How do you grip a surface that is both greasy and charged? This site on a zinc protease from Desulfovibrio mixes methionines, leucines and a tryptophan with lysine, arginines and acidic residues. A binder has to cover the nonpolar side chains while leaving each charge with water or a partner.

The target sequence, which may be one domain of the protease, is: MKFSALGGLVVVVPAGFDTSRVPEIVDGKRAWIARVARRLMPRMNRMESEPELPDTVMLRAAGKTVRVVYAFSVRPFSVREKDDILELCGRYDAARVHAVLRDWLRHRARHVLVPMLLSLAKEYRISVQAVHIRLQRSRWGSCSAAGSINLNARLLFLPEELARYVCAHELAHRVYHNHSPAFWAHLESLMPGAGRLDRELRDAGDFVPRWAFVPAE

The starting design, a 68-residue helical minibinder, is: SMSPWMETLVRAMEVAWQLAVTHDLNPEQEDKLEEFLEGLLRRLENGEKIPFETAKRELIRYYREKIA

Predicted starting complex, target first:
Amino acid sequence: MKFSALGGLVVVVPAGFDTSRVPEIVDGKRAWIARVARRLMPRMNRMESEPELPDTVMLRAAGKTVRVVYAFSVRPFSVREKDDILELCGRYDAARVHAVLRDWLRHRARHVLVPMLLSLAKEYRISVQAVHIRLQRSRWGSCSAAGSINLNARLLFLPEELARYVCAHELAHRVYHNHSPAFWAHLESLMPGAGRLDRELRDAGDFVPRWAFVPAE
Amino acid sequence: SMSPWMETLVRAMEVAWQLAVTHDLNPEQEDKLEEFLEGLLRRLENGEKIPFETAKRELIRYYREKIA
Repeated sequence: MKFSALGGLVVVVPAGFDTSRVPEIVDGKRAWIARVARRLMPRMNRMESEPELPDTVMLRAAGKTVRVVYAFSVRPFSVREKDDILELCGRYDAARVHAVLRDWLRHRARHVLVPMLLSLAKEYRISVQAVHIRLQRSRWGSCSAAGSINLNARLLFLPEELARYVCAHELAHRVYHNHSPAFWAHLESLMPGAGRLDRELRDAGDFVPRWAFVPAE
Repeated sequence: SMSPWMETLVRAMEVAWQLAVTHDLNPEQEDKLEEFLEGLLRRLENGEKIPFETAKRELIRYYREKIA
């Protein structure tokens, strides 16, 4: 079925549907159906353009692209990575593949993001109690009162500059514990252009593939 | 050919449309059907596997309990 908001409702019905039964009532519901289509269609189009099982994973923050290879087999399910090729073999479905990819992402993120954060901490002369890699539904990062920093593994999908900005943002919370004007002045002194990067971060979810979002429980 | 998730959503929208037409639903009732469809899309976006027959059963139940 197709929906169009530009010239009115265009409905491609399945076999056996008889639109002749409801012409006068359909006219009365036309504005409603068109509004629903206008609201949902952009999200549906984004979902349709992204393959359910990815062939590649672009880790922009690390400057790497990992190729994903699938081999259906009666053998026990197995996962292997070598030379930026992630090979999944055995019996699988999309849910199993996505769970494996999310676990792999967390492990890969620890090797990229922890050194990135600690390097900035050293440059800024800011102490850090601990660094943890999480895969959460929201937030790119957080900083506890005790000085532990959490970074979302999805930062790996972002351009390096944005991933570094999130690290700097959380480090600045070691000095200022809120988003006061002093916090922003300090963050700008640590990383010139922080205001621009913060605005760019608002749309950064567009870099993240659908499989990397944690399912609602 | 449509992906399974798109088929589920599109066919659920057809059922919601048929309910609205069949019962000449008012704007408040239409808003509740939109809430169901929005929730269904969010579940599909988050990777939940929902066959059409399951979505249809849930929609008809939702209609009877929350709208009718």

All structures and effects here come from computational prediction, not measurement, and real binding may differ. Each design makes replacements in the template, meaning the best binder so far.

Replacing Trp5 with Asp and Lys49 with Pro is expected to leave binding about as it is. In the binder's first helix, Trp5 rests on target Met44, Met47 and Glu48, while Lys49 sits in a loop with no steady partner. The variant cannot be placed reliably, so contacts offer no explanation, and the template stays.

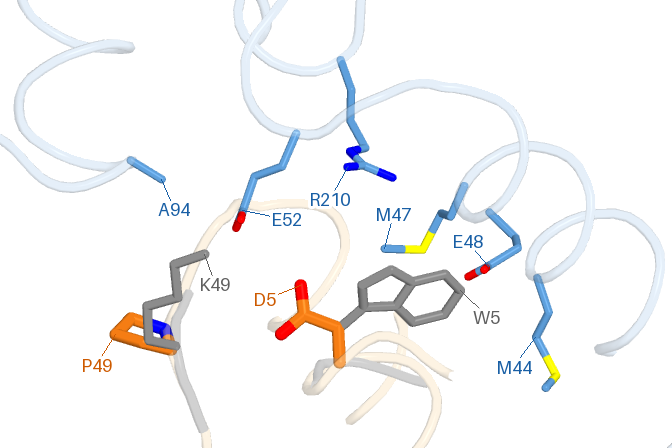
Trp5 to Asp and Lys49 to Pro are laid onto the earlier pose near target Met44, Met47, Glu48 and Arg210, with old side chains gray, new ones orange and target residues blue. Throughout, dashed lines are the polar contacts of just the one model drawn; the text follows the consensus of the predictions, so the two can differ.

The predicted affinity of the Glu34 to Asp design comes out even with the template. From the second helix, glutamate reaches target Trp32, Arg35, Val36 and Arg39. The shorter aspartate keeps only the salt bridge to Arg39, suggesting that the other contacts add little. The binder keeps Glu34.

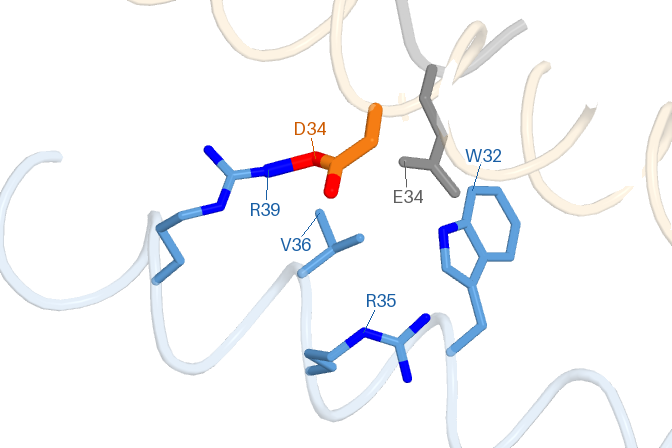
Glu34 to Asp is shown with target Trp32, Arg35, Val36 and Arg39.

Were the binder to take on Trp5 to Asp alone, the predicted result would be improved binding. Aspartate gives up the ring's packing and sits near the like charge of target Glu48, but the pose shifts. Binder Met6 and Val10 now reach target Met41, and binder Trp17 trades target Phe17 for Leu9. This reseating may explain the gain, which Pro49 apparently cancels in the paired design. Asp5 enters the template.

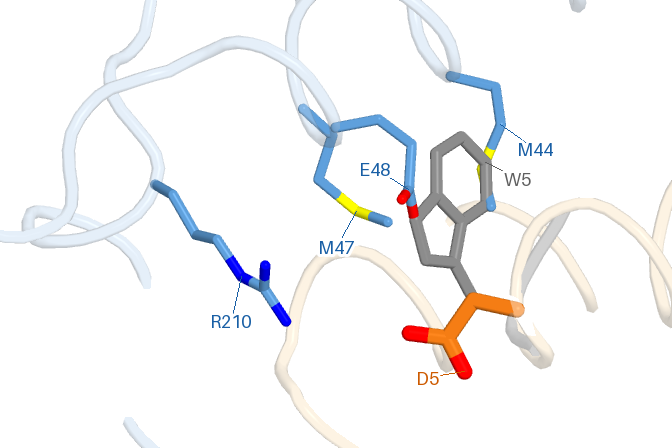
Trp5 to Asp is shown near target Met44, Met47, Glu48 and Arg210, with the old binder laid onto the new pose.

Combining Ala20 to Gln with Glu38 to Trp is expected to make little difference to binding. In the first helix, glutamine touches target Lys29 and Trp32, as alanine does. In the second, tryptophan exchanges salt bridges to target Arg39 and Arg43 for packing against both and Leu40. Gains and losses may balance, and neither replacement is kept.

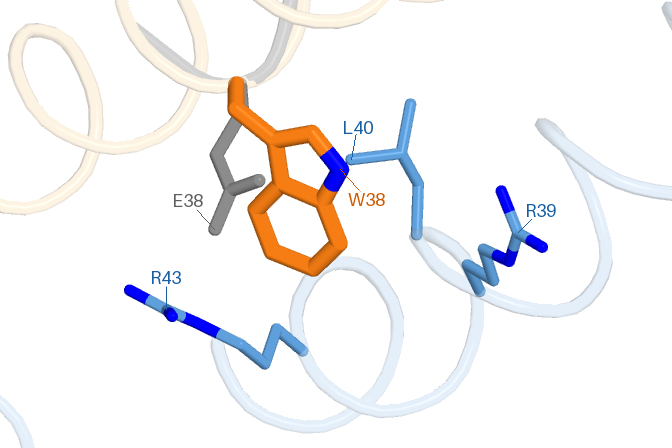
Glu38 to Trp is shown near target Arg39, Leu40 and Arg43, with the old binder laid onto the new pose.

The modelled affinity of the Ala20 to Arg design falls far behind the template. Alanine fits against target Lys29 and Trp32, whereas the arginine variant has no dependable pose. Since glutamine appears to fit here, a likely problem is positive charge beside that lysine, perhaps compounded by extra length.

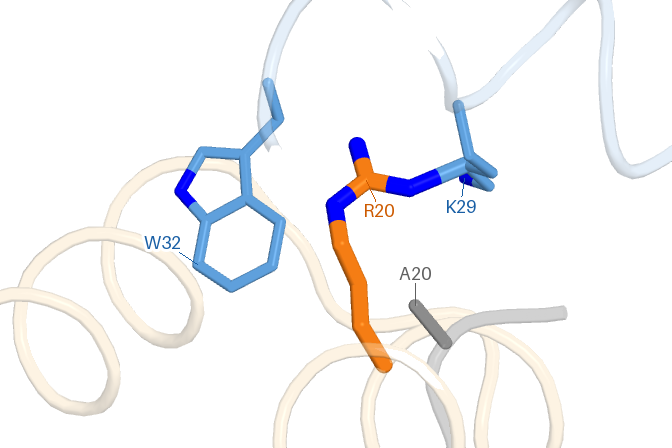
Ala20 to Arg is shown with target Lys29 and Trp32.

With Met13 to Ile and Lys49 to Asp, the computed result is a loss of binding. Binder Met13, in the first helix, lies against target Ala37 and Met41, and binder Lys49 is now near target Arg210. Reversing that lysine's charge looks helpful on paper, while a branched isoleucine might fit poorly. The new pose is uncertain, however, and neither replacement can be blamed alone.

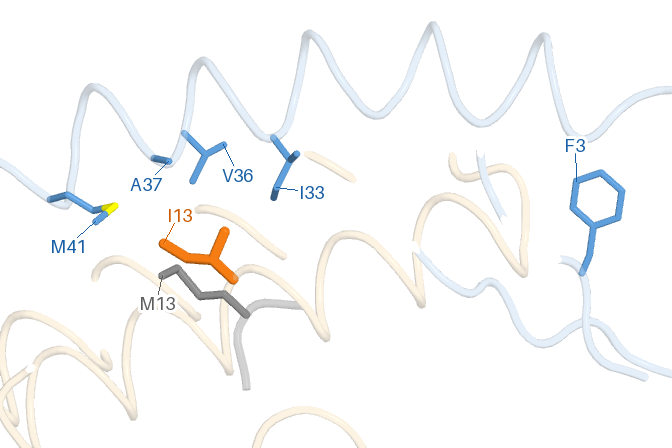
Met13 to Ile is shown with target Phe3, Ile33, Ala37 and Met41.

Met13 to Leu is expected to leave binding much the same. Leucine holds on to target Met41 and touches Ile33 in place of Ala37, so another nonpolar side chain can apparently do this job. The template retains methionine.

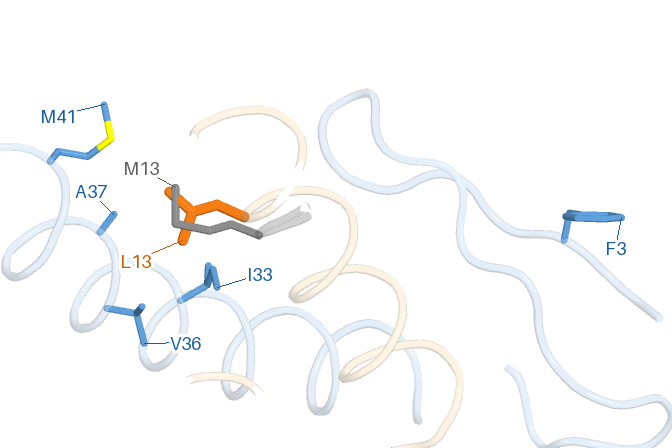
Met13 to Leu is shown with target Phe3, Ile33, Ala37 and Met41.

Set against the template, Leu37 to Asp comes out behind in predicted affinity. This second-helix leucine only grazes target Val36 and Leu40, and the variant's placement is unclear. A charge beside those nonpolar residues may be costly, or aspartate may destabilize the binder's helix.

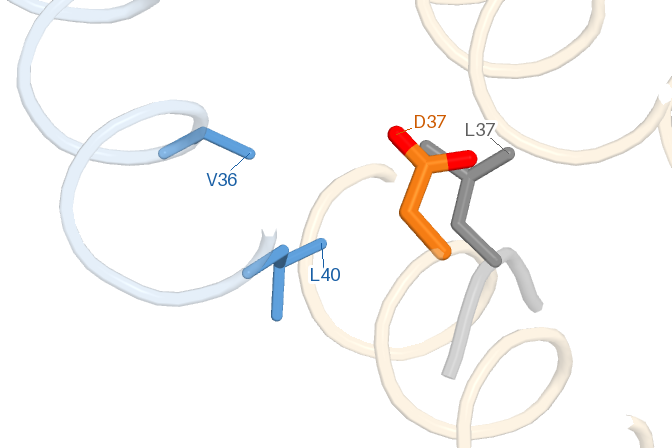
Leu37 to Asp is shown with target Val36 and Leu40.

Were the binder to adopt Asn46 to Glu, binding would be expected to improve. Both side chains lean on target Phe213 from the second helix, so contacts do not explain the gain. Glutamate's greater preference for helices is one possible cause. Glu46 joins the template.

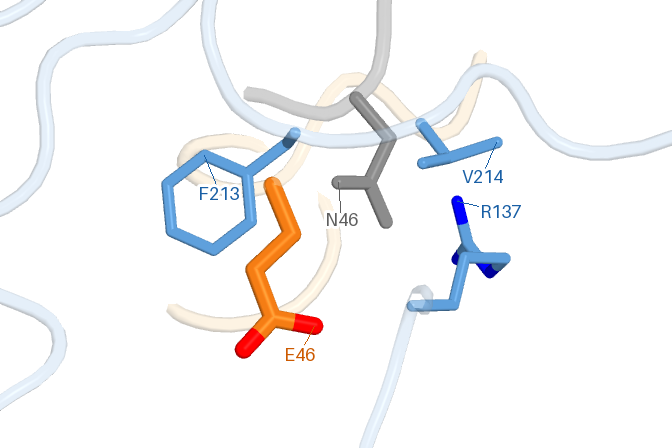
Asn46 to Glu is shown with target Arg137, Phe213 and Val214.

Glu30 to Leu together with Glu45 to His is expected to improve binding greatly. Early in the binder's second helix, Leu30 gives up a salt bridge to target Lys29 and nestles against that lysine and Trp32. Farther along, the binder's old Glu45 pairs with target Arg43 but also sits near the negative Asp206. Histidine loses that pairing, keeps contact with target Met47, adds Asp206, Arg210 and Phe213, and hydrogen bonds to the backbone of Val208. Better packing and less repulsion could both contribute, though the credit cannot be divided. Both replacements carry forward.

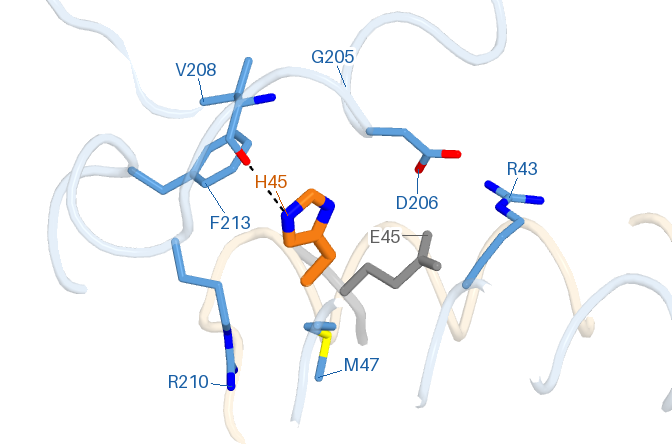
Glu45 to His is shown with target Arg43, Met47, Asp206, Val208, Arg210 and Phe213.

The predicted affinity of a design with Leu30 to Ile and Glu46 to Asp lands far behind the template. Isoleucine still touches target Lys29 and Trp32, and aspartate still touches target Phe213, although binder His45 loses target Asp206. Such modest changes hardly explain the drop. Both new residues favor helices less than those they replace, which may matter.

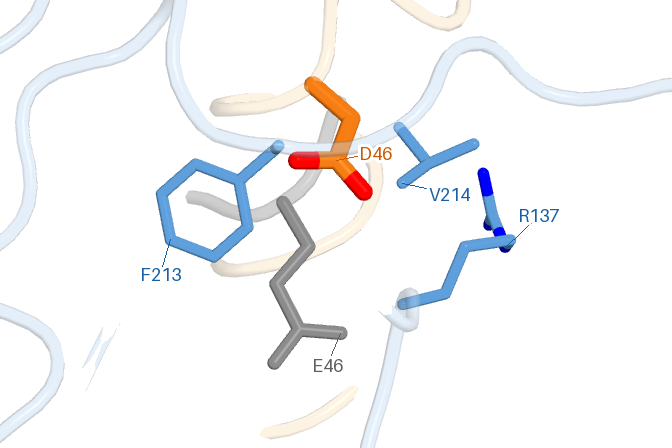
Glu46 to Asp is shown with target Arg137, Phe213 and Val214.

If the binder takes on Leu41 to Phe, the modelled result is stronger binding. Either side chain reaches from the second helix to target Leu40, Arg43 and Met44, but the larger ring probably fills the space better. Elsewhere, binder Leu9 gains target Leu40, binder Glu38 regains its salt bridge to target Arg43, and binder Arg42 hydrogen bonds to the backbone of target Arg202. Phe41 enters the template.

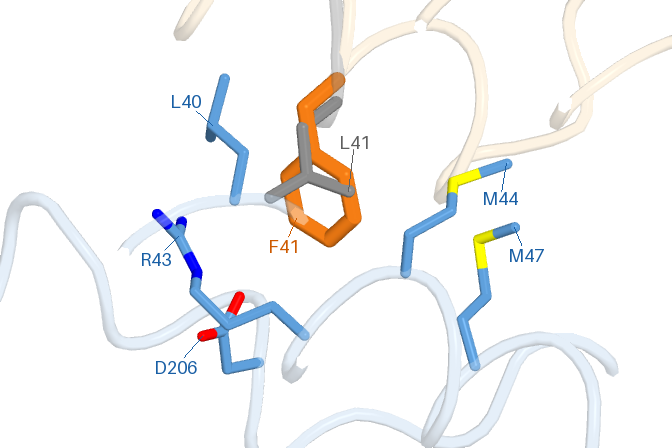
Leu41 to Phe is shown with target Leu40, Arg43 and Met44.

Met6 to Asp is expected to weaken binding sharply. This first-helix methionine lies against target Met41 and Met44. Aspartate loses the former and brings negative charge close to target Glu48. Unlike the neighboring binder position 5, this one seems to need nonpolar contact.

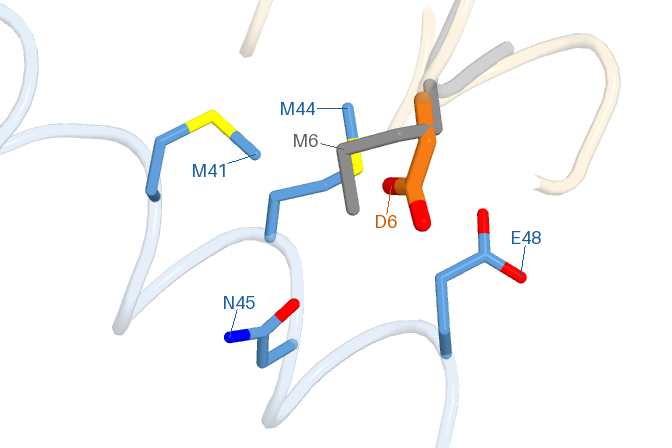
Met6 to Asp is shown with target Met41, Met44, Asn45 and Glu48.

In computed affinity, Asp24 to Ile comes out level with the template. From the loop between the binder's helices, aspartate forms salt bridges with target Arg21 and Lys29 and touches Ile25. Isoleucine keeps that last contact and adds target Val11, while binder Thr22 gains hydrogen bonds to the target backbone. The trade appears even, and the aspartate stays.

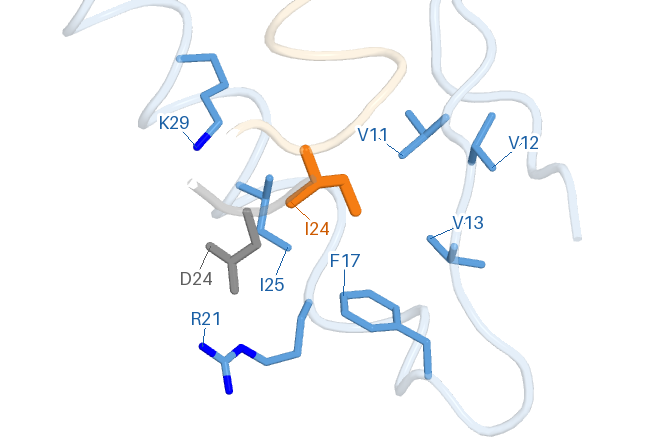
Asp24 to Ile is shown with target Val11, Arg21, Ile25 and Lys29.

Were the binder to carry Ala20 to Gln alone, no real change in binding would be expected. Glutamine still contacts target Lys29 and Trp32 and adds a hydrogen bond to the lysine's backbone. However, binder Leu25 loses its own hydrogen bond to that lysine, possibly offsetting the gain. Alanine remains.

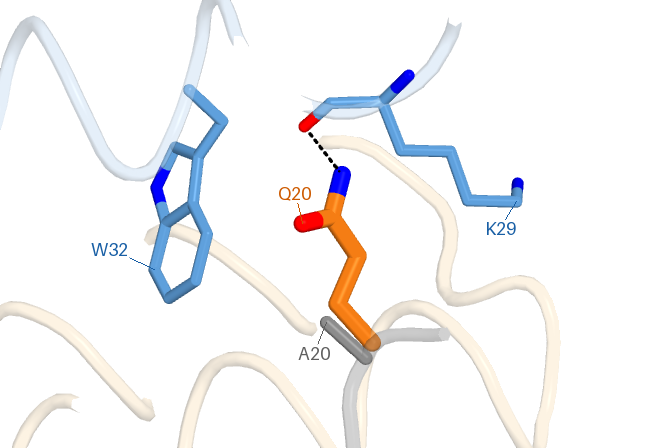
Ala20 to Gln is shown with target Lys29 and Trp32.

Thr22 to Ile is predicted to leave binding roughly unchanged. This first-helix threonine hydrogen bonds to the backbone of target Val12. Isoleucine, lacking a hydroxyl, merely brushes target Val11, Val12, Val13 and Phe17. The bond seems dispensable, and the template stands.

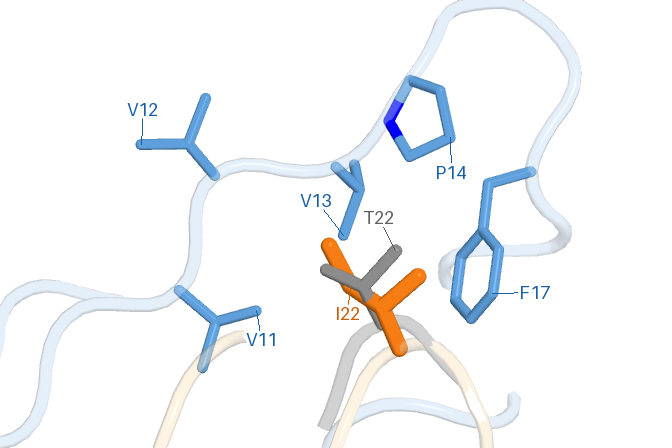
Thr22 to Ile is shown with target Val11, Val12, Val13 and Phe17.

The best design overall combines Trp5 to Asp, Glu30 to Leu, Leu41 to Phe, Glu45 to His and Asn46 to Glu. It has a confidently modelled interface and is predicted to bind far better than the start.

Its sequence is: SMSPDMETLVRAMEVAWQLAVTHDLNPEQLDKLEEFLEGLFRRLHEGEKIPFETAKRELIRYYREKIA

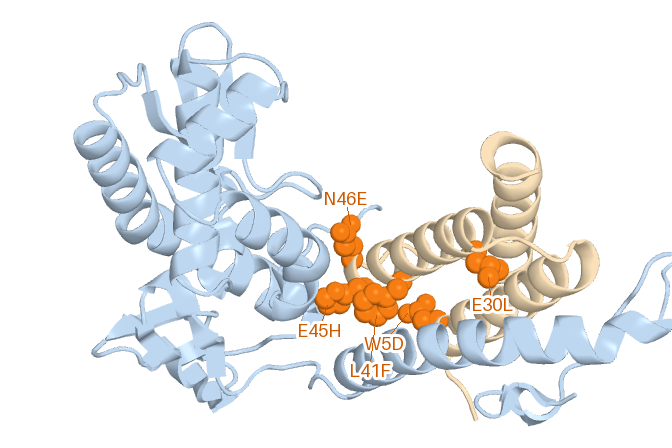
The whole final complex shows the target in pale blue and the binder in pale orange, with side chains that differ from the start as orange spheres.

For this target, the predictions favor a nonpolar face spread across two binder helices. Met6, a methionine or leucine at 13 and an aromatic Phe41 cover the target's Leu40, Met41 and Met44 patch. Binder Trp17 lies among target Leu9, Val11, Val26 and Ile33, while an uncharged residue at binder position 20 meets target Lys29 and Trp32. Binder Leu30 and His45 are favored as a pair, with the histidine reaching the target stretch from Asp206 to Phe213. At the binder's edges, aspartate suits position 5 and glutamate suits 46, and polar contacts at 22, 24 and 34 appear negotiable.

The predictions argue against aspartate at binder positions 6 and 37, arginine at 20, and the pairings of Ile13 with Asp49 and Ile30 with Asp46. They favor keeping charge off the nonpolar face and filling it with side chains that sit comfortably in a helix.